Engineer: The target is a DUF4783 domain-containing protein from a Flavobacteriales bacterium, possibly just one domain of it.

Target sequence: MTVASALIYFQFFFFGFLYPVDLPYTQIEKSFEANNSEYIISNCEEIVLLDLEGDEGIYNHSQATMVLNDFFSDYPKGDFEYTFQGKNSDEEIFSVASYQVLTNKFTVLFSFSKEENKIESIRISK

Starting 64-residue minibinder: SEVEREFKELMKEMKKDPNHKKVAEIYEEEFESTSPEDEERKQQYLNLMQAVKENPDMLRFLLR

Predicted structure:
């Protein structure tokens, strides 16, 4: 065994001790209200699906940050409010939010990975 | 309550539309399984179904 000490046992417990559902909702909300694409994407899996007003793509973190920055470049800061948080019938975790900026009211859909509760997809539409 | 009334009316309307029937049946069951006292959760289900009716991308996601 490459790990043989109580310190490695501590690291193993620390890794397994962290809950995968640790509350990204507040971080996501504040990041959206700040138009902070980097922080939004930091809550995503390594590969994330973005569907921005019908323009769908699959991106790594660097690409996703750039694509989301382009979306935010057209808008000032807006108001973000969760309207649903839960699971679908397949036990997938998802949440829905309303994002209002100027006269635009967007629906934002987040889906999350089952094991890590990181964002797998973000869909923004009117 | 009022949320229950609104939700039932919305489900009746959505079930008449073949595109919405399946999602309405799924989430009607979820709504009925919600604790009677949990008005916040019931409101969330109402919000979700209203968003589905207004937004085709939501429907596509929920019926994957």
């Amino acid at each position: 065994m490459t790990v043989a000490s109580a310190l490695i046992y501590f690291q193993f417990f620390f890794f397994g001790f962290l809950y995968p559902v640790d509350l990204p909702y507040t971080q996501i909300e504040k990041s959206f209200e700040a138009n902070n694409s980097e922080y939004i994407i930091s809550n995503c899996e390594e590969i994330v699906l973005l569907d921005l007003e019908g323009d769908e793509g699959i991106y790594n973190h660097s690409q996703a940050t750039m694509v989301l920055n382009d979306f935010f470049s057209d808008y000032p800061k807006g108001d973000f409010e969760y309207t649903f948080q839960g699971k679908n019938s397949d036990e997938e975790i998802f949440s829905v939010a309303s994002y209002q900026v100027l006269t635009n009211k967007f629906t934002v859909l987040f889906s999350f990975s089952k094991e890590e509760n990181k964002i797998e997809s973000i869909r923004i539409s009117k | 309550s009022e949320v229950e009334r609104e939700f039932k009316e919305l489900m009746k309307e959505m079930k008449k539309d073949p595109n919405h029937k399946k999602v309405a049946e799924i989430y009607e069951e979820e709504f009925e399984s919600t604790s009677p006292e949990d008005e916040e959760r019931k409101q969330q289900y109402l919000n979700l179904m209203q968003a589905v009716k207004e937004n085709p991308d939501m429907l596509r996601f929920l019926l994957r």

How does the binder sit?

Analyst: The structures and outcomes here all come from computation, with no lab measurement. Binder helices 3 and 4 lie against the target's strands. From helix 3, R41, Q44, Y45 and L48 surround target F84, while R41 and N47 hydrogen-bond to the backbone of target Q85 and T83, respectively. Binder L48, F61 and L62 meet target F94, and binder M58 rests on target V96, T107 and L109.

Engineer: Is the Q50K mutant going to bind the target worse?

Analyst: No, about equally, by prediction. Position 50 is on helix 3, but neither glutamine nor lysine keeps a contact with the target, so the added charge has no obvious partner. The starting design remains our template.

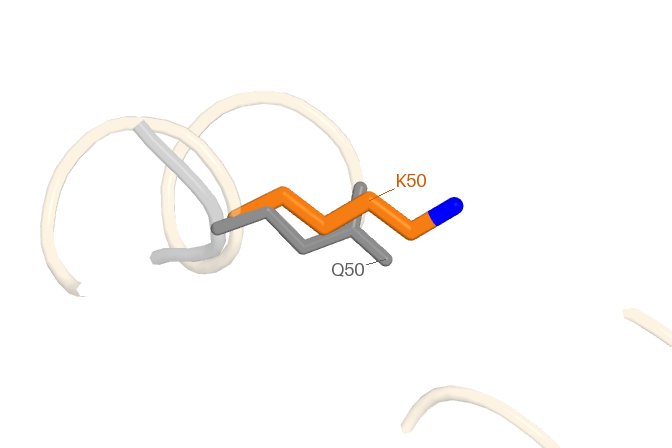
Q50K, with no target residue near enough to draw; in the close-ups, old side chains are gray, new ones orange and target residues blue. Here and below, any dashes link polar atoms that lie close in one sampled model; the discussion ignores those that don't recur across predictions.

Engineer: Quick sanity check on Q44F+L48S+F61W: gain, loss, or wash?

Analyst: A large predicted loss. In the template, Q44 and L48 cover target F84, and F61 on helix 4 lies against target F94, L109 and S111. The mutant has no reliable placement. Serine gives up hydrophobic surface and the larger rings may crowd their sites, but I can't separate those effects.

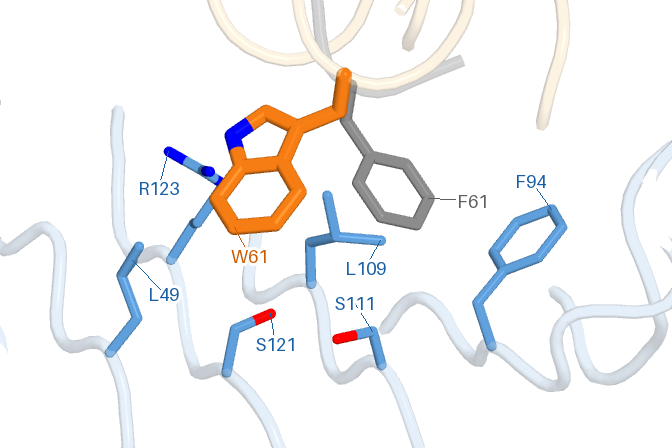
F61W, overlaid on the earlier pose, near target F94, L109, S111 and R123.

Engineer: What's the verdict on Q44H+L48V+F61Y?

Analyst: Unfavourable, with much weaker predicted binding. These milder changes at the same positions also leave the pose uncertain. Valine may fall short of target F84 and F94, while histidine brings a rigid ring and tyrosine a hydroxyl to accommodate. Any of them could contribute.

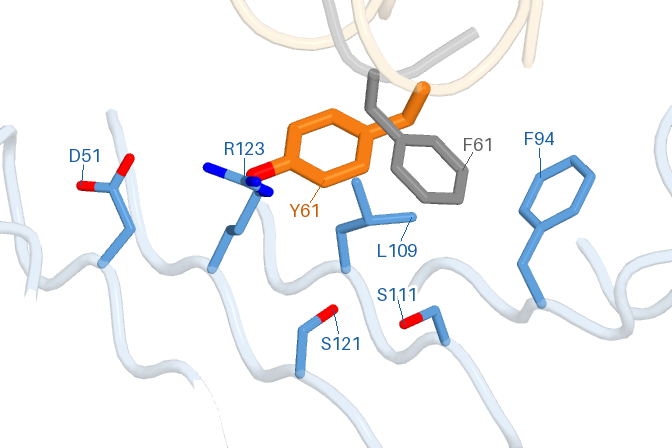
F61Y, overlaid on the earlier pose, near target D51, F94, L109 and S111.

Engineer: I only want mutants that improve binding. Does N47D+L48N+L62N qualify?

Analyst: It doesn't; predicted binding drops sharply, and no dependable pose emerges. Both leucines, on helices 3 and 4, touch target F94 in the template, and polar asparagines are probably poor substitutes against that ring. Aspartate also lacks the side-chain donor with which N47 can bond to the backbone of target T83.

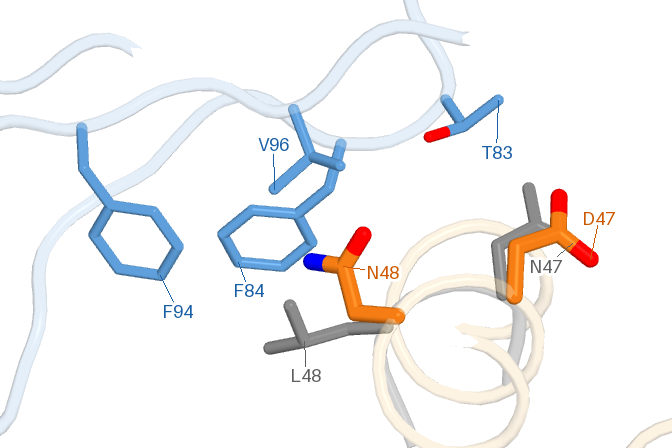
L48N and N47D, overlaid on the earlier pose, near target T83, F84, F94 and V96.

Engineer: Does R60K lose or gain affinity relative to the template?

Analyst: Neither, in the prediction. Binder R60, on helix 4, sits close to the like-charged target R123. Lysine has no lasting target contact, but it is still positive, which may be why little changes. We keep the template.

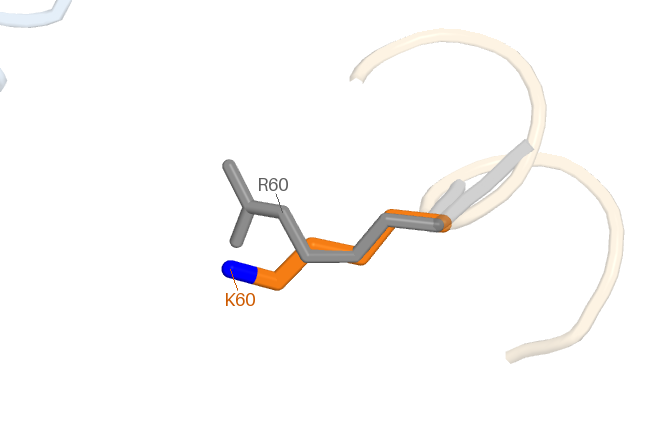
R60K, with the old binder overlaid on the new pose and no target residue near enough to draw.

Engineer: If the template acquires L48Y+D57Y, which direction would binding move?

Analyst: Far downward, by prediction, with no trustworthy pose. Replacing D57 on helix 4 removes a negative charge near target D51, which sounds helpful. But tyrosine is bulky, and at 48 it may not fit where leucine meets target F84 and F94. Neither mutation is tested alone.

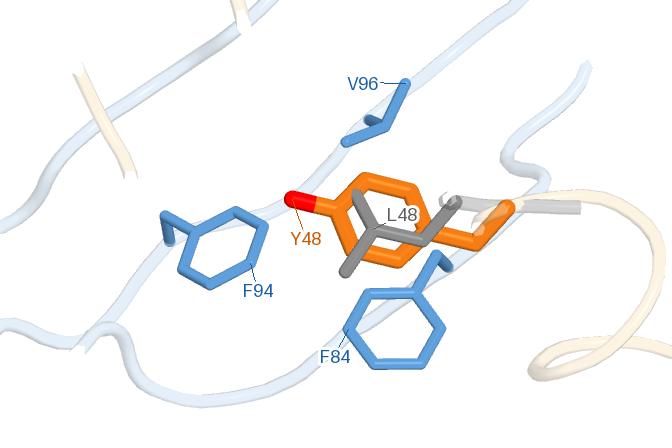
L48Y beside target F84, F94 and V96.

Engineer: Is N47Y+D57T+F61S going to bind worse?

Analyst: Yes, it's predicted to be worse. Binder Y47 still touches target T83 but loses the backbone hydrogen bond, and T57 only grazes target S125. S61 gives up the phenylalanine's packing against target F94, L109 and S111, just brushing L109 and R123. Those losses plausibly outweigh any relief from removing the charge at 57.

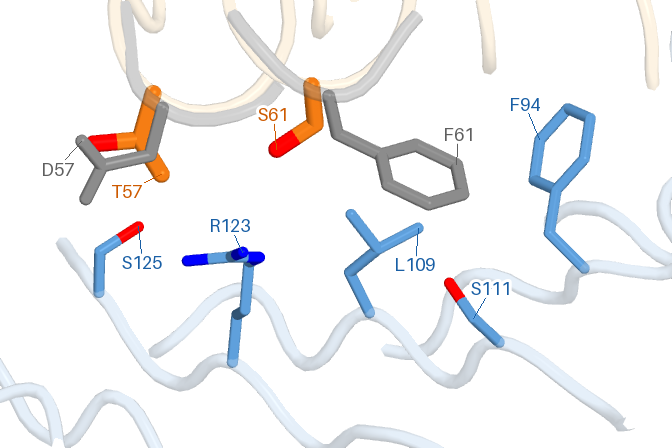
F61S and D57T near target F94, L109, S111, R123 and S125.

Engineer: And R60D: gain, loss, or wash?

Analyst: A predicted gain. D60 has no persistent target contact, but the positive charge near target R123 is now negative. Since lysine made no difference, charge reversal is the likely reason. Elsewhere, binder F61 gains packing and a backbone hydrogen bond with target N88, and binder N55 settles against target T107, while M58 leaves target L109. This becomes the template.

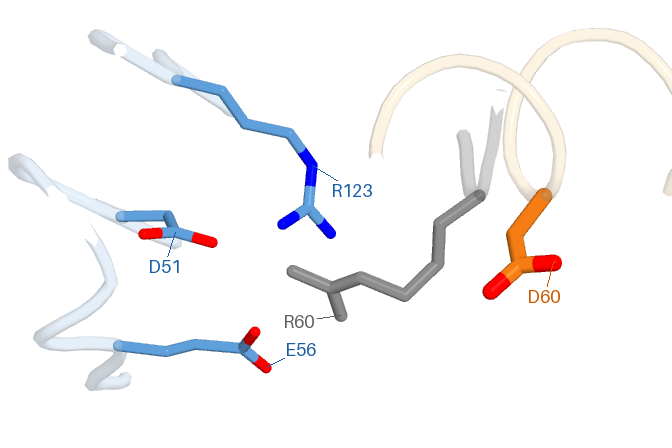
R60D with target D51, E56 and R123.

Engineer: What's the verdict on Q44W?

Analyst: Strongly unfavourable in the prediction. The template's glutamine on helix 3 lies against target F84, whereas the tryptophan mutant can't be placed with confidence. This single mutation is enough to do it. An aromatic partner for F84 sounds attractive, but I infer that so large a ring doesn't fit here.

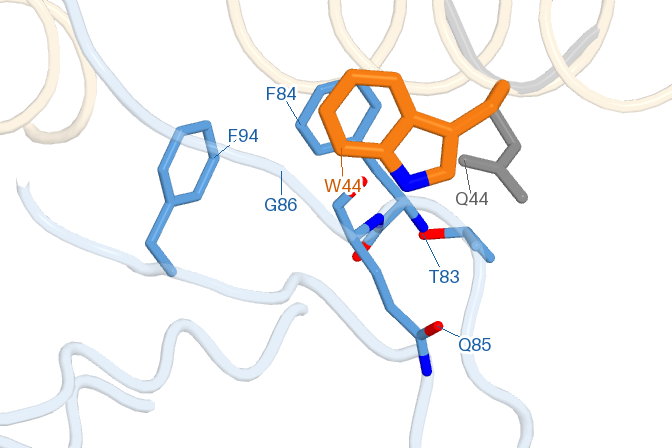
Q44W, overlaid on the earlier pose, near target T83, F84, Q85 and G86.

Engineer: Does E54D qualify as an improvement?

Analyst: It doesn't; predicted binding is flat. Binder E54, at the end of helix 3, only skims target K126. The shorter aspartate keeps the charge and loses that marginal contact, which apparently contributes little. The template stays.

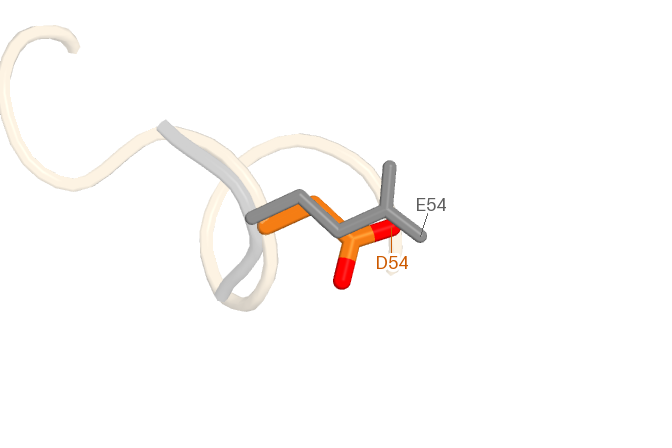
E54D, with no target residue near enough to draw.

Engineer: Does N47D+E54D+L63P lose or gain affinity?

Analyst: It loses a great deal of predicted affinity, and the pose becomes unreliable. E54D alone is neutral, so suspicion falls on the others. D47 can't donate a side-chain hydrogen bond to the backbone of target T83. Binder L63 merely brushes target S89, but proline could distort the end of helix 4, beside the interface residues F61 and L62.

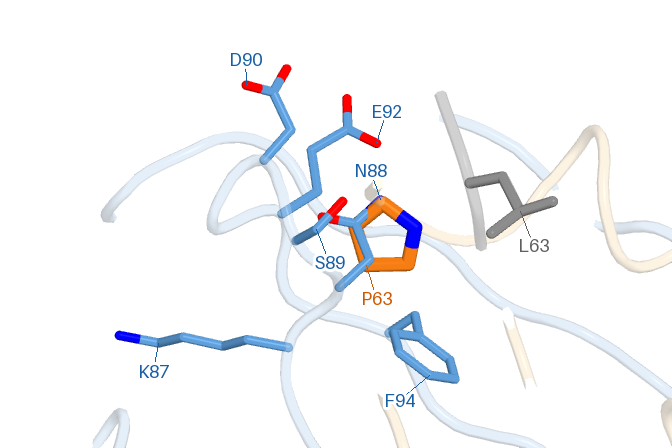
L63P, overlaid on the earlier pose, near target N88, S89, D90 and F94.

Engineer: Suppose the template acquires K12E+I26R. Which way does binding move?

Analyst: Upward, the prediction says. Position 12, on helix 1, has no regular target contact before or after. On helix 2, I26 has none either, but the long, polar arginine reaches target S89 in a loop and hydrogen-bonds to it. That is the visible explanation, though K12E may contribute through charge. Both carry forward.

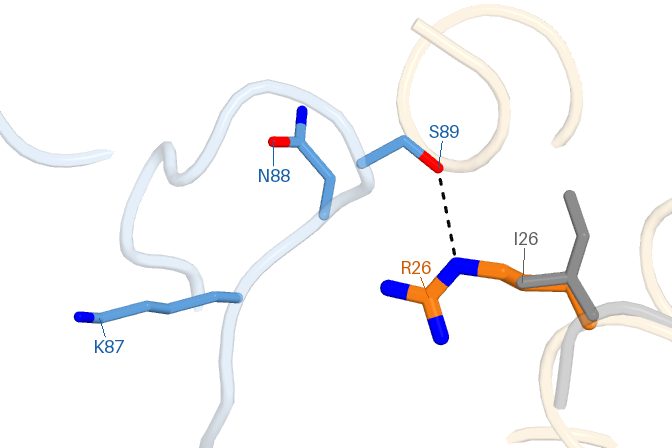
I26R beside target K87, N88 and S89.

Engineer: Is N47G+L48M+F61L going to bind worse?

Analyst: Yes, far worse, as modelled. Binder G47 loses the hold on target T83, and glycine may loosen helix 3. M48 still meets target F84 and F94. L61 retains target F94, L109 and S111 but no longer packs against N88 or E92. New backbone hydrogen bonds between binder R64 and target S89 don't rescue it. With so much contact preserved, the size of the drop is only partly explained.

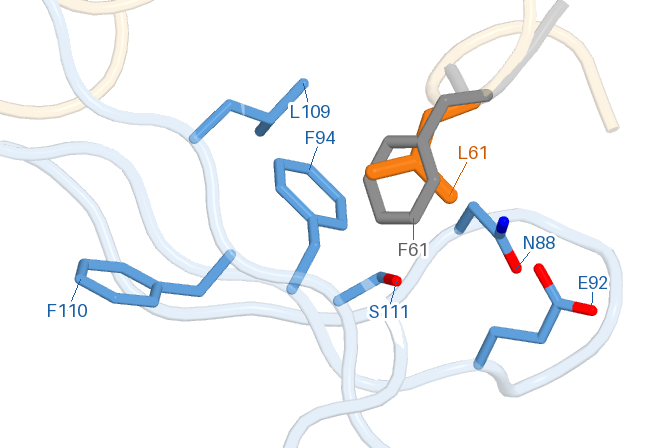
F61L among target N88, E92, F94, L109 and S111.

Engineer: Quick check on N55Q: gain, loss, or wash?

Analyst: A predicted wash. Binder N55, in the loop between helices 3 and 4, hydrogen-bonds to target T107 and S125. The longer glutamine keeps only the T107 bond. Binder M58 trades target V96 for T107 and L109, and binder F61 loses its bond to target N88. The shifts seem to cancel, and the template keeps N55.

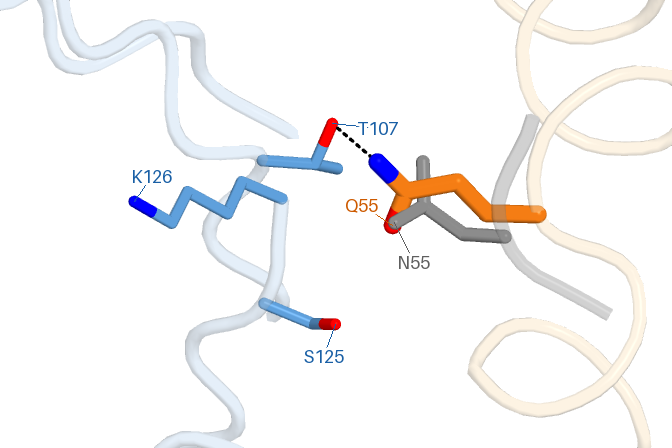
N55Q beside target T107, S125 and K126.

Engineer: What's the verdict on K16Q+N19D+L59F?

Analyst: Favourable: predicted binding improves. Positions 16 and 19, on helices 1 and 2, have no stable target contact either way. On helix 4, L59 has none, but F59 reaches target V96 and T107, and neighbouring M58 gains target T107 and L109. Binder R26 loses its hydrogen bond to target S89, and N55 its bond to T107. Added hydrophobic packing probably pays for that, although the two charge changes could also help. All three join the template.

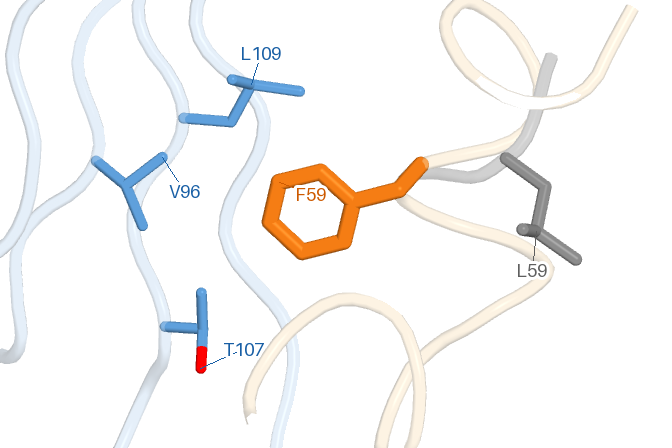
L59F beside target V96, T107 and L109.

Engineer: On this template, does N55Q qualify as an improvement?

Analyst: It doesn't; predicted binding falls steeply. N55 now only grazes target S125 and K126, while Q55 packs against both and hydrogen-bonds to target T107 and S125. Yet binder R26 loses its packing on target S89, and binder Y27 its bond to the backbone of target K87. Perhaps gripping one end of the site now pulls the other away, though the contacts don't settle it. The same mutation was neutral earlier, so background matters.

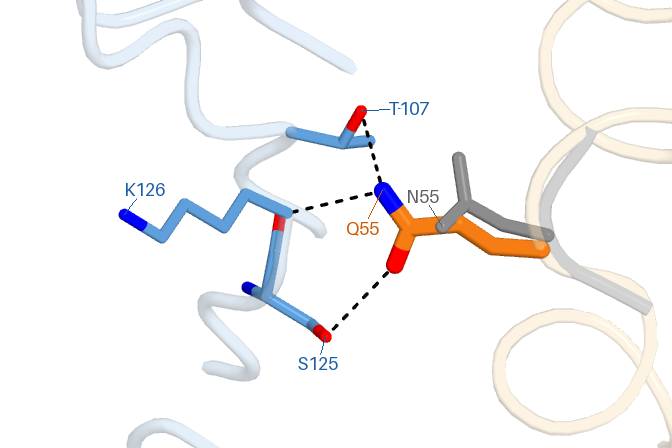
N55Q with target T107, S125 and K126.

Engineer: Which design comes out best overall?

Analyst: The one carrying K12E+K16Q+N19D+I26R+L59F+R60D. It has a confidently modelled interface and is predicted to bind far better than the start.

Final sequence: SEVEREFKELMEEMKQDPDHKKVAERYEEEFESTSPEDEERKQQYLNLMQAVKENPDMFDFLLR

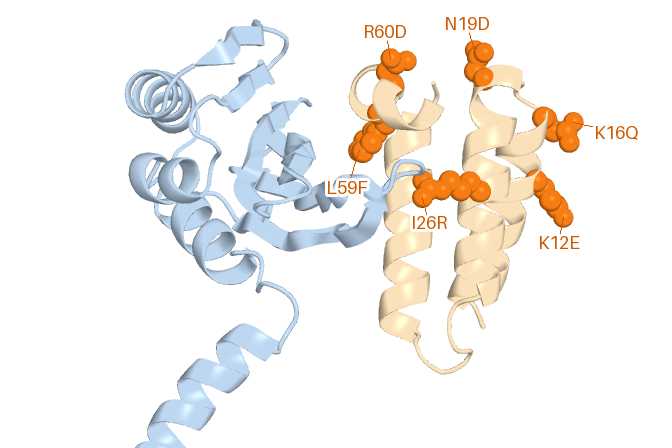
The final complex, with the target pale blue, the binder pale orange and side chains that differ from the start as orange spheres.

Engineer: So what does this target want from a binder?

Analyst: The predictions favour hydrophobic cover for its strands: binder L48 against target F84 and F94, F61 and L62 against F94, and M58 and F59 across V96, T107 and L109. Every mutant changing L48 or F61 fares worse, though each carries other mutations too.

Around that patch, they favour binder Q44 and Y45 beside target F84, and hydrogen-bond donors for the target's backbone: N47 to T83, R41 to Q85, Y27 to K87 and R26 to N88. At binder position 60, near target R123, they prefer aspartate to a positive side chain. Binder positions 50 and 54 tolerate the changes tried.

They argue against tryptophan at 44 and, once the other changes are in place, glutamine at 55. Less directly, they discourage polar replacements for the central hydrophobic residues, losing the amide at 47, and proline in helix 4.